The target is a bacterial DUF6876 domain-containing protein.

Target sequence: MKGHKMHLEIQDLSQFTGTQYWYKNSLFPGYTYTDGVKYVATQANAYWLMDAILSHQLIPKVKRELFQQWTLTLTENSAAVLVCDDGNDNVVMQIHIAFTDFPLSEIKMYLTNKVLLLPSEY

Starting nanobody, numbered sequentially along the chain: QVQLQESGGGLVQAGGSLRLSCKASGIVSEISLMTWYRQAPGKERELVALILKPGITQTVDSVKGRFTISRDNVQNTVYLEMNNLKPEDTAVYYCNARISVGSGEYWGQGTQVTVSS

Predicted structure:
Amino acid sequence: MKGHKMHLEIQDLSQFTGTQYWYKNSLFPGYTYTDGVKYVATQANAYWLMDAILSHQLIPKVKRELFQQWTLTLTENSAAVLVCDDGNDNVVMQIHIAFTDFPLSEIKMYLTNKVLLLPSEY
Amino acid sequence: QVQLQESGGGLVQAGGSLRLSCKASGIVSEISLMTWYRQAPGKERELVALILKPGITQTVDSVKGRFTISRDNVQNTVYLEMNNLKPEDTAVYYCNARISVGSGEYWGQGTQVTVSS
């Protein structure tokens, strides 16, 4: 359908300094996400990013990390790399994405205590 | 609205292979996630494999290395290639599609897979 517009700028994220609501992910029960993550998902058509992060909790070496920093970085030809690290620059997992229309060159999310949140909300 | 049709189930001996298909129709461009679940008699429905819009896939540990999920975007069809089948893989296999958060989740009717020893 025409008229669907992705509108997300990096400065829009700084307004999220905490969250009023915790939203459930129905595919991965037991995980929630914040107002800031919901804003990113809706504005960037990026529910796939949330689901990608949560689906990697099926992998034991990822699941056992109590604090996870997930970074999506756009690369050449509309490709991207999604990286999980432990918050101390120790890479746990790296995923190549052949194509994405994500509107920012980089986005970072934290997963801790089964809550997916923006760094500004941490 | 999305409609899903599974096919490819059947009876197979242990060690054998099957390929399940899930054909999607309707507003397929809005699908963000396609998932295979299975439900054995007397058990809860469980996740088997998934494929996300940008092509990221996951499979659960019990089928890892034996099952592969893939997608044909021209045919709007998701496949579950099942190899080295075991009697414990016997179940009804369901396809699920999700579009945008809070808007819709759609299920197929299921296809029976039976693995004999």

All structures and binding changes described here come from computational prediction, not from laboratory measurement.

## Variant 1: L50V

L50V, in the binder's CDR2, lowers predicted affinity. Leu50 rests against Ser55 in a target helix, whereas Val50 makes no steady contact and the nanobody adopts a different pose. Valine is a carbon shorter, so it probably lacks the reach to hold this spot. The starting design remains the reference.

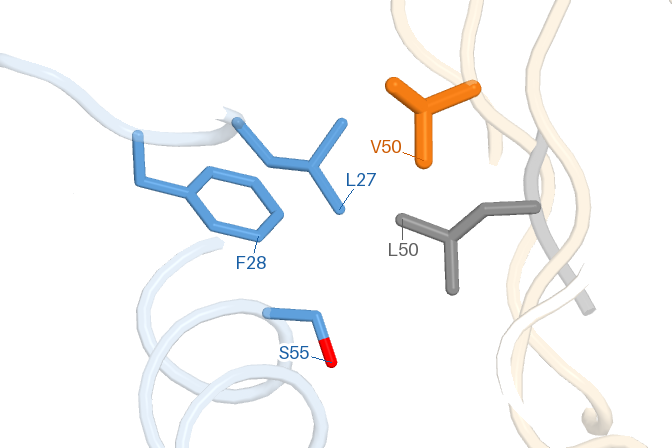
L50V near target Leu27, Phe28 and Ser55, with the old side chain gray, the new one orange and the target's residues blue. These views use one predicted model apiece and draw its polar contacts as dashes; the discussion ignores those that don't recur across predictions.

## Variant 2: L33Y

With L33Y in CDR1, the nanobody is expected to be a weaker binder. Leu33 makes a hydrophobic contact with the target's loop residue Leu27. With tyrosine, the model cannot place the binder reliably, so crowding by the larger ring is only a guess. Leu33 stays.

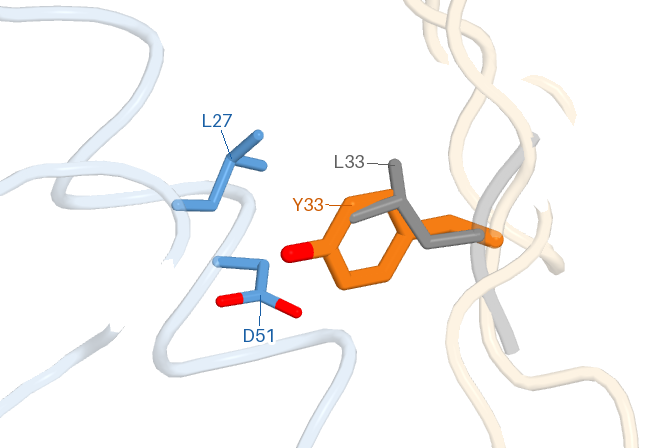
L33Y laid onto the reference pose, beside target Leu27 and Asp51.

## Variant 3: G104R

G104R, in CDR3, leaves predicted affinity about the same. Neither glycine nor arginine touches the target consistently, so the added charge has no evident partner. The neighboring Glu105 gains a hydrogen bond to target Ser26 without a clear benefit, and the mutation is not kept.

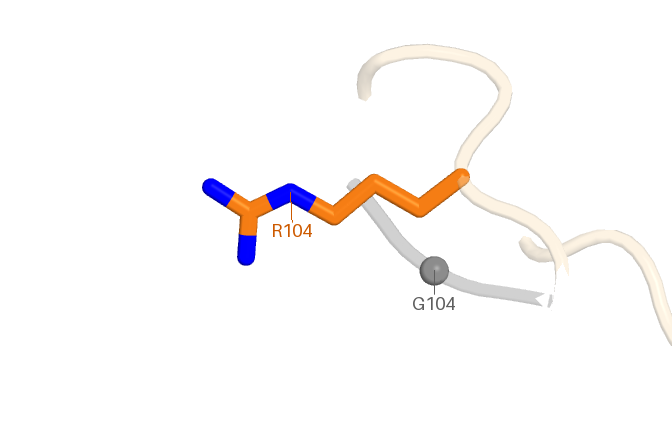
G104R, with no target residue close enough to be drawn.

## Variant 4: I99T

I99T, also in CDR3, is predicted to stabilize the complex. Neither side chain has a steady target contact. Elsewhere, the binder's framework Leu47 leaves target Leu58, and its Arg98 loses a salt bridge to target Asp51. These contacts do not explain the gain, which may be an indirect effect on the loop. This variant becomes the reference.

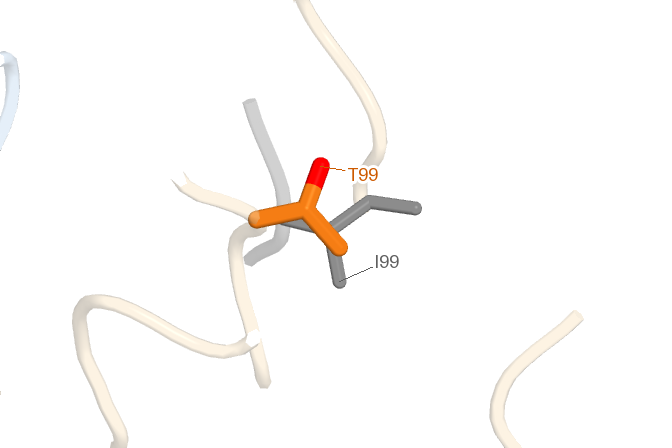
I99T, with no target residue near enough to appear.

## Variant 5: P54S

Predicted affinity falls sharply with P54S in CDR2. The proline ring lies against the target's Trp48 and Ile97, while serine holds neither. The pose shifts, and the binder's Leu52, Lys53 and Ile56 also lose contacts, although the Arg98 salt bridge returns. A small, polar side chain seems a poor match for this hydrophobic patch, and Pro54 is retained.

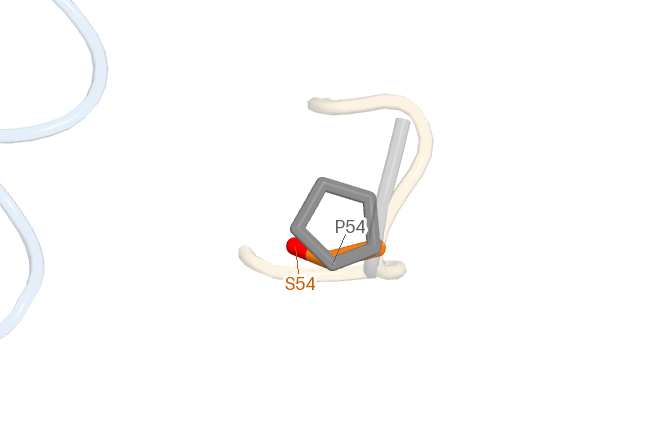
P54S, with the old binder laid onto the new pose and no target residue close enough to be drawn.

## Variant 6: I56M

I56M makes the nanobody less likely to bind, by the model. Ile56, in CDR2, nestles against Ile95 and Ile97 on a target strand. Met56 instead meets the target's Ile59 in a different pose. Methionine is also hydrophobic, so its long, flexible shape may be what fits poorly. The reference is unchanged.

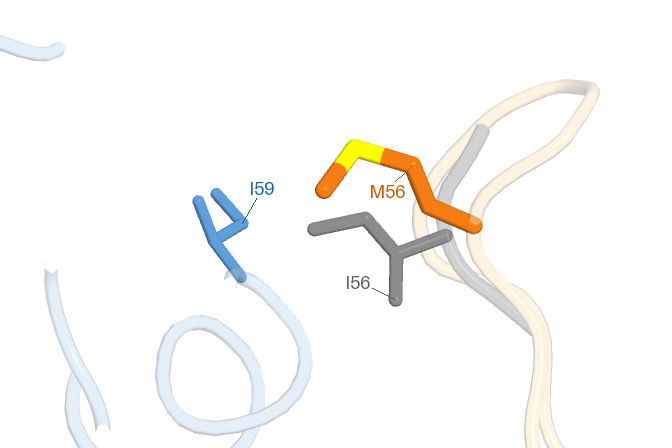
I56M beside target Ile59, with the old binder laid onto the new pose.

## Variant 7: L52K

L52K, in CDR2, is predicted to destabilize the complex. Leu52 covers the target's helical Asp51 and Ala52. One might expect lysine to pair with that aspartate, but the nanobody docks differently, with Lys52 hydrogen-bonding to target Ser55 and leaning on His56. The site appears to prefer nonpolar packing to a charge, so leucine stays.

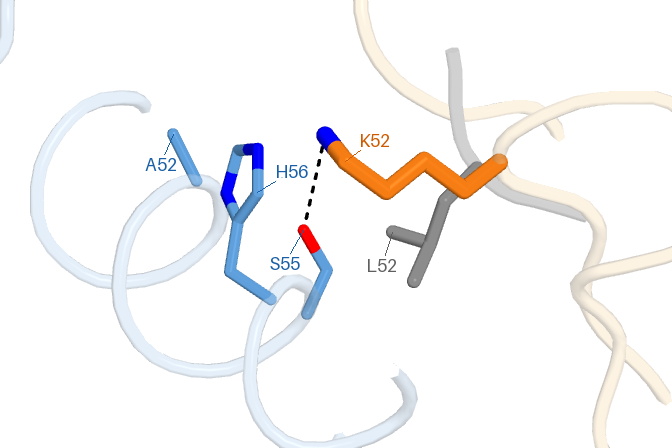
L52K with target Ala52, Ser55 and His56, the old binder laid onto the new pose.

## Variant 8: I56V

The I56V variant is expected to be a weaker binder. Valine keeps isoleucine's branch near the backbone but lacks its terminal methyl group. The pose changes, and the residue trades the target's Ile95 and Ile97 for Leu58 and Ile59. It may be too short to hold the strand, and it is not carried forward.

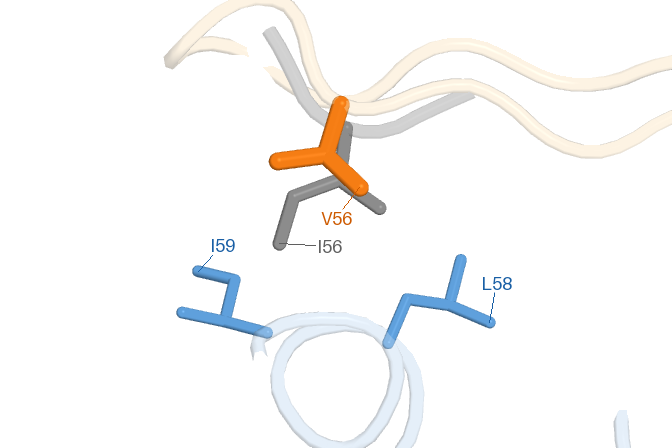
I56V near target Leu58 and Ile59, with the old binder laid onto the new pose.

## Variant 9: L52R

L52R causes a large fall in predicted affinity. Arg52 gives up leucine's contacts with target Asp51 and Ala52 and touches only Ser55. As the pose shifts, the binder's Leu33, Leu50 and Lys53 lose their partners, and gains elsewhere, including the Arg98 salt bridge, do not compensate. Like lysine, arginine fails to pair with Asp51, suggesting that a long, charged side chain is unsuitable here. The reference stands.

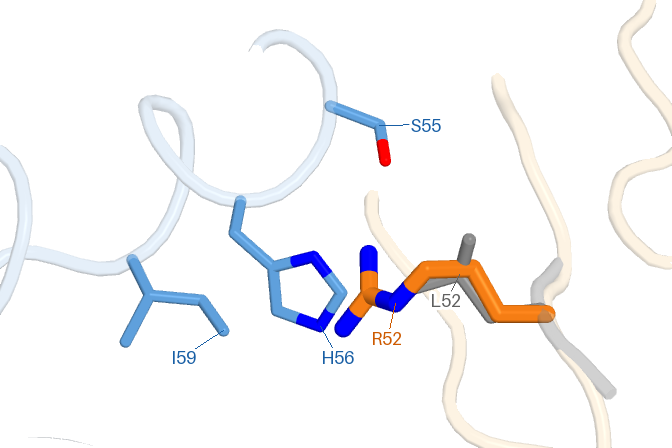
L52R with target Ser55, His56 and Ile59, the old binder laid onto the new pose.

## Variant 10: P54V

With P54V, predicted affinity rises. Valine keeps proline's contacts with target Trp48 and Ile97, and its branched hydrocarbon may fit that patch better. The surrounding loop adjusts: binder Leu50 reaches target Phe28, Ile56 exchanges Ile97 for His56, and Gln58 packs against Leu58 instead of His56, while Lys53 leaves Trp48. The reference is now P54V/I99T.

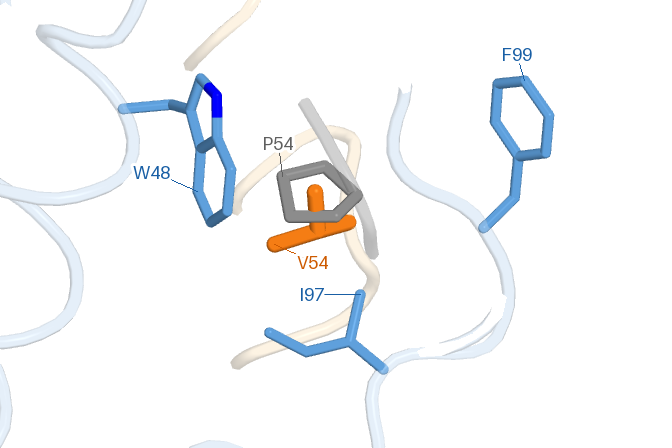
P54V beside target Trp48, Ile97 and Phe99.

## Variant 11: M34T

By the model, M34T is about as likely to bind as the reference. This CDR1 position has no steady target contact with either residue. It usually faces a nanobody's own core, which would fit the lack of effect. Met34 is kept.

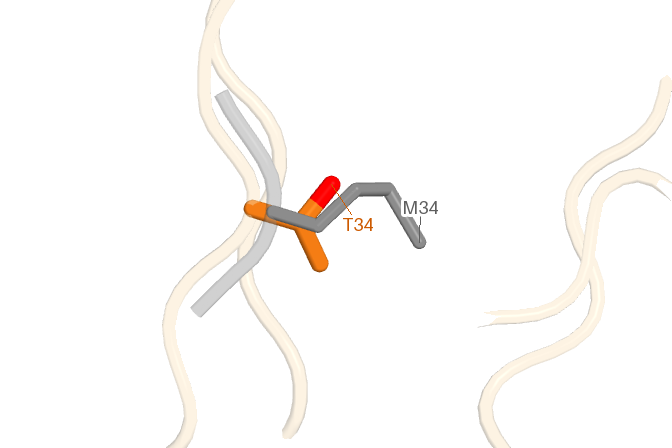
M34T, with no target residue close enough to be shown.

## Variant 12: I56L

I56L is predicted to destabilize the complex greatly. Leucine touches the same target residues as isoleucine, His56 and Ile95, and the binder's framework Tyr37 even gains a contact with target Leu27. The contacts therefore do not account for the drop. Because these side chains are isomers, a difference in shape is the likely cause. Ile56 remains.

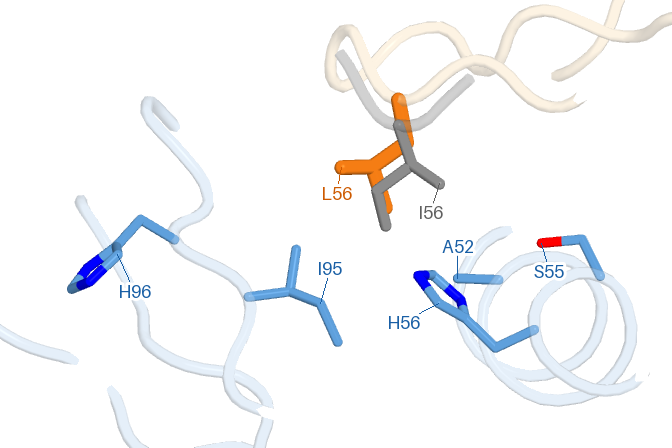
I56L among target Ala52, Ser55, His56 and Ile95.

## Variant 13: V54T

V54T is expected to give a much weaker binder. Threonine has nearly valine's shape, with a hydroxyl replacing a methyl, so this is a fairly clean test of polarity. Thr54 still touches target Ile97 but loses Trp48, and new contacts from the binder's Tyr37 and Val101 do not make up for it. Together with serine, this suggests that a hydroxyl is unwelcome here. Val54 stays.

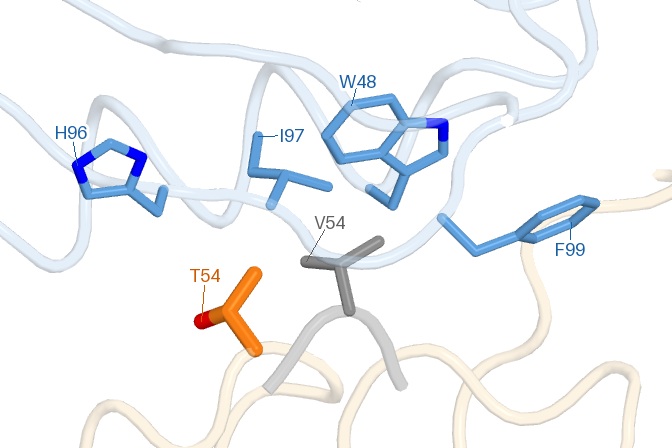
V54T near target Trp48, Ile97 and Phe99.

## Variant 14: T99I

T99I, which restores the starting residue, leaves predicted affinity essentially unchanged. Position 99 again has no steady target contact, although binder Leu47 regains target Leu58. Threonine's earlier advantage is not evident now that Val54 is present, so it may depend on context. The reference keeps Thr99.

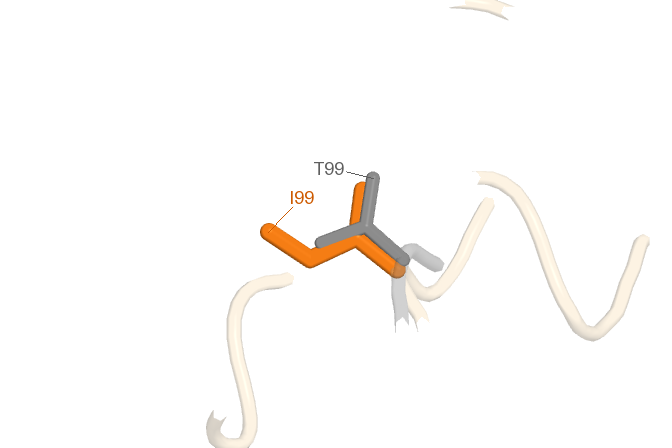
T99I, with no target residue within drawing distance.

## Variant 15: I56F

I56F is expected to bind about as well as the reference. Phenylalanine keeps target His56 and exchanges Ile95 for Ser55 and Ile59. The binder also gains contacts elsewhere, including a backbone hydrogen bond from Ser100 to target Tyr47, while Gln58 leaves target Ser55. The ring seems to offer an alternative fit, so bulk alone is not the obstacle at this position. The mutation is not adopted.

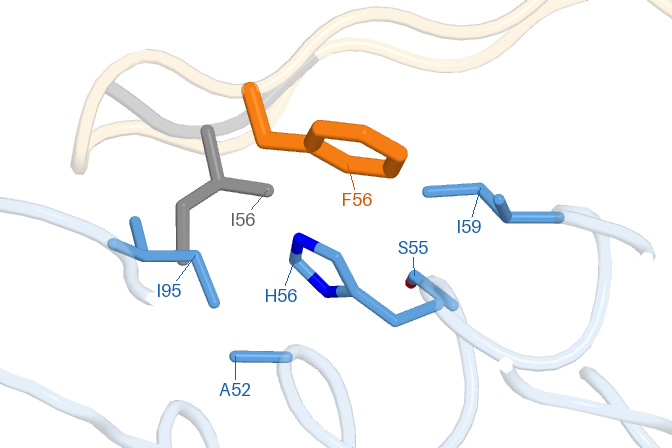
I56F among target Ser55, His56, Ile59 and Ile95.

## Variant 16: Q58H

Q58H, in CDR2, is predicted neither to stabilize nor to destabilize the complex. Gln58 lies against target Ser55 and Leu58 and hydrogen-bonds to His56. Histidine bonds instead to Ser55, including its backbone, and its packing extends to His56 and Ile59. Either polar side chain appears to serve, and the broader contact brings no clear gain. Gln58 is retained.

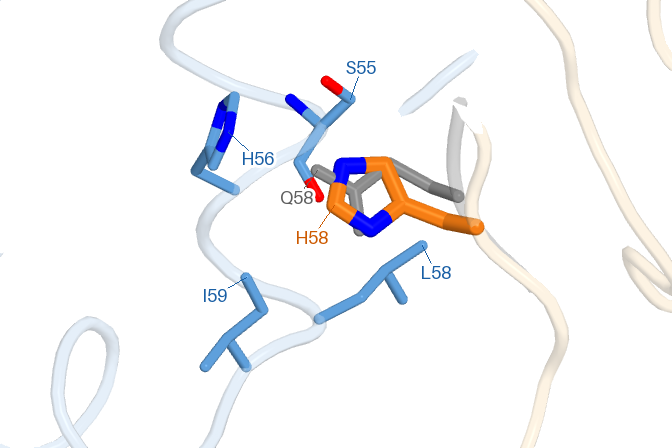
Q58H beside target Ser55, His56, Leu58 and Ile59.

## Variant 17: L52M

L52M makes the nanobody more likely to bind, by the model. Methionine preserves leucine's contacts with target Trp48, Asp51 and Ala52. It is long and flexible like lysine and arginine but uncharged, so it may mold to the helix while keeping the packing nonpolar. Binder Ile56 also reaches target Ala52, Val101 meets Asn45, and Glu105 hydrogen-bonds to Ser26. The reference becomes L52M/P54V/I99T.

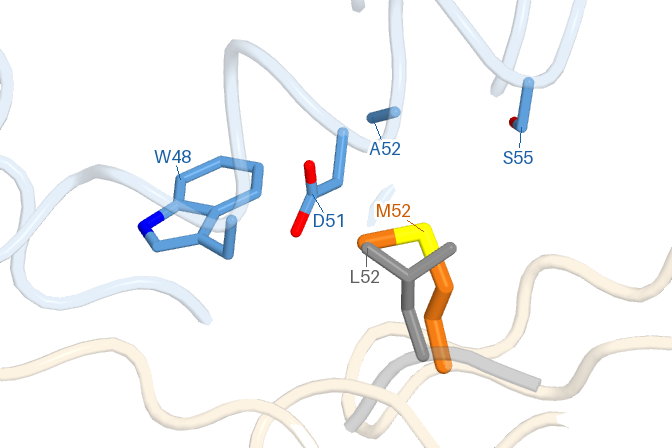
L52M against target Trp48, Asp51, Ala52 and Ser55.

## Variant 18: I56L

When I56L is made alongside Met52, predicted affinity falls steeply. Isoleucine touches target Ala52, His56 and Ile95, whereas leucine keeps only Ile95. The same large penalty in both backgrounds supports the inference that leucine's branching fits this site badly. Ile56 is kept.

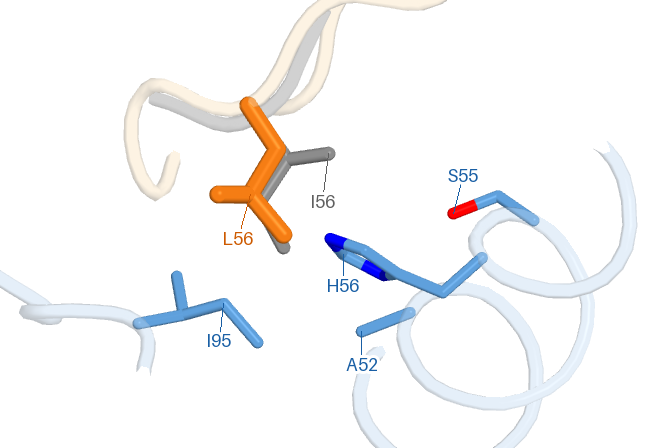
I56L near target Ala52, Ser55, His56 and Ile95.

## Variant 19: V54M

V54M is expected to be a weaker binder. Methionine still contacts target Trp48 and Ile97, but the binder's Ile56 loses target Ala52. The longer chain may nudge the loop out of place, although the penalty is milder than with serine or threonine. The reference keeps Val54.

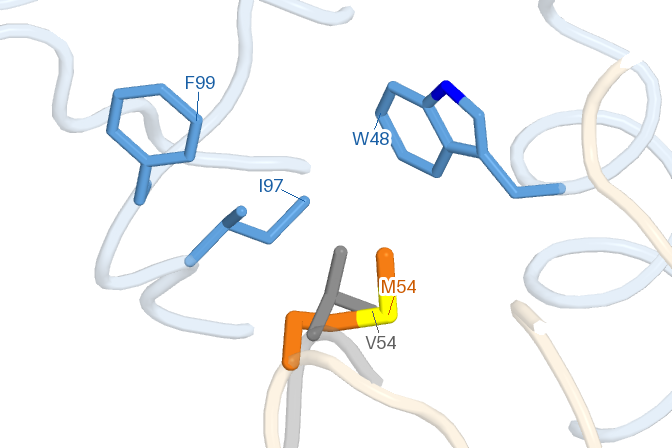
V54M beside target Trp48, Ile97 and Phe99.

## What the predictions favor

The best design is L52M/P54V/I99T. Its predicted affinity is far above that of the starting nanobody, and its interface is modelled with confidence.

Final sequence: QVQLQESGGGLVQAGGSLRLSCKASGIVSEISLMTWYRQAPGKERELVALIMKVGITQTVDSVKGRFTISRDNVQNTVYLEMNNLKPEDTAVYYCNARTSVGSGEYWGQGTQVTVSS

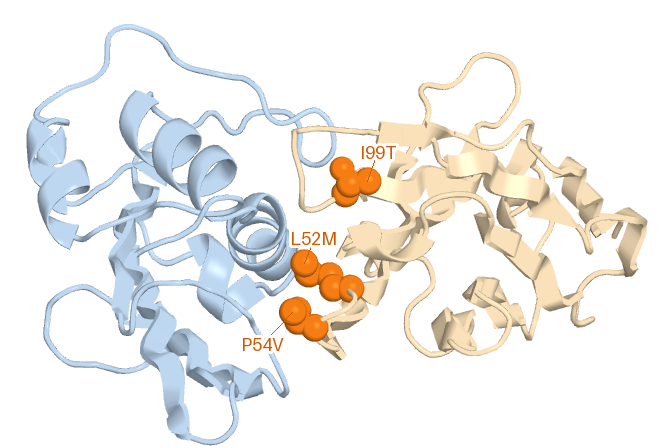
The whole final complex, with the target pale blue, the binder pale orange and the side chains that differ from the start as orange spheres.

The predictions favor a largely hydrophobic CDR2 laid across the target's helical Trp48 to His56 and its strand residues Ile95 and Ile97. Binder position 54 does best with a compact, nonpolar side chain against Trp48 and Ile97, valine above all. Position 52 suits an uncharged, hydrophobic one, with methionine ahead of leucine. Position 56 is particular about shape, accepting isoleucine or phenylalanine, and position 50 prefers leucine's reach to valine's. Position 58 takes glutamine or histidine, either of which can hydrogen-bond to the helix.

Beyond CDR2, the binder's Leu33, Thr35 and Tyr37 gather around target Leu27. In CDR3, Arg98 pairs with target Asp51 and, like Glu105, hydrogen-bonds to Ser26, while Val101 and Ser103 rest on Asn45 and Tyr47. Of these binder residues, only Leu33 is tested by mutation. The substitutions at 34 and 104 matter little, and the benefit of Thr99 seems conditional.

The predictions argue most strongly against a hydroxyl at binder position 54, a positive charge at 52 (especially arginine) and leucine at 56. They also disfavor methionine at 54, methionine or valine at 56, valine at 50 and tyrosine at 33.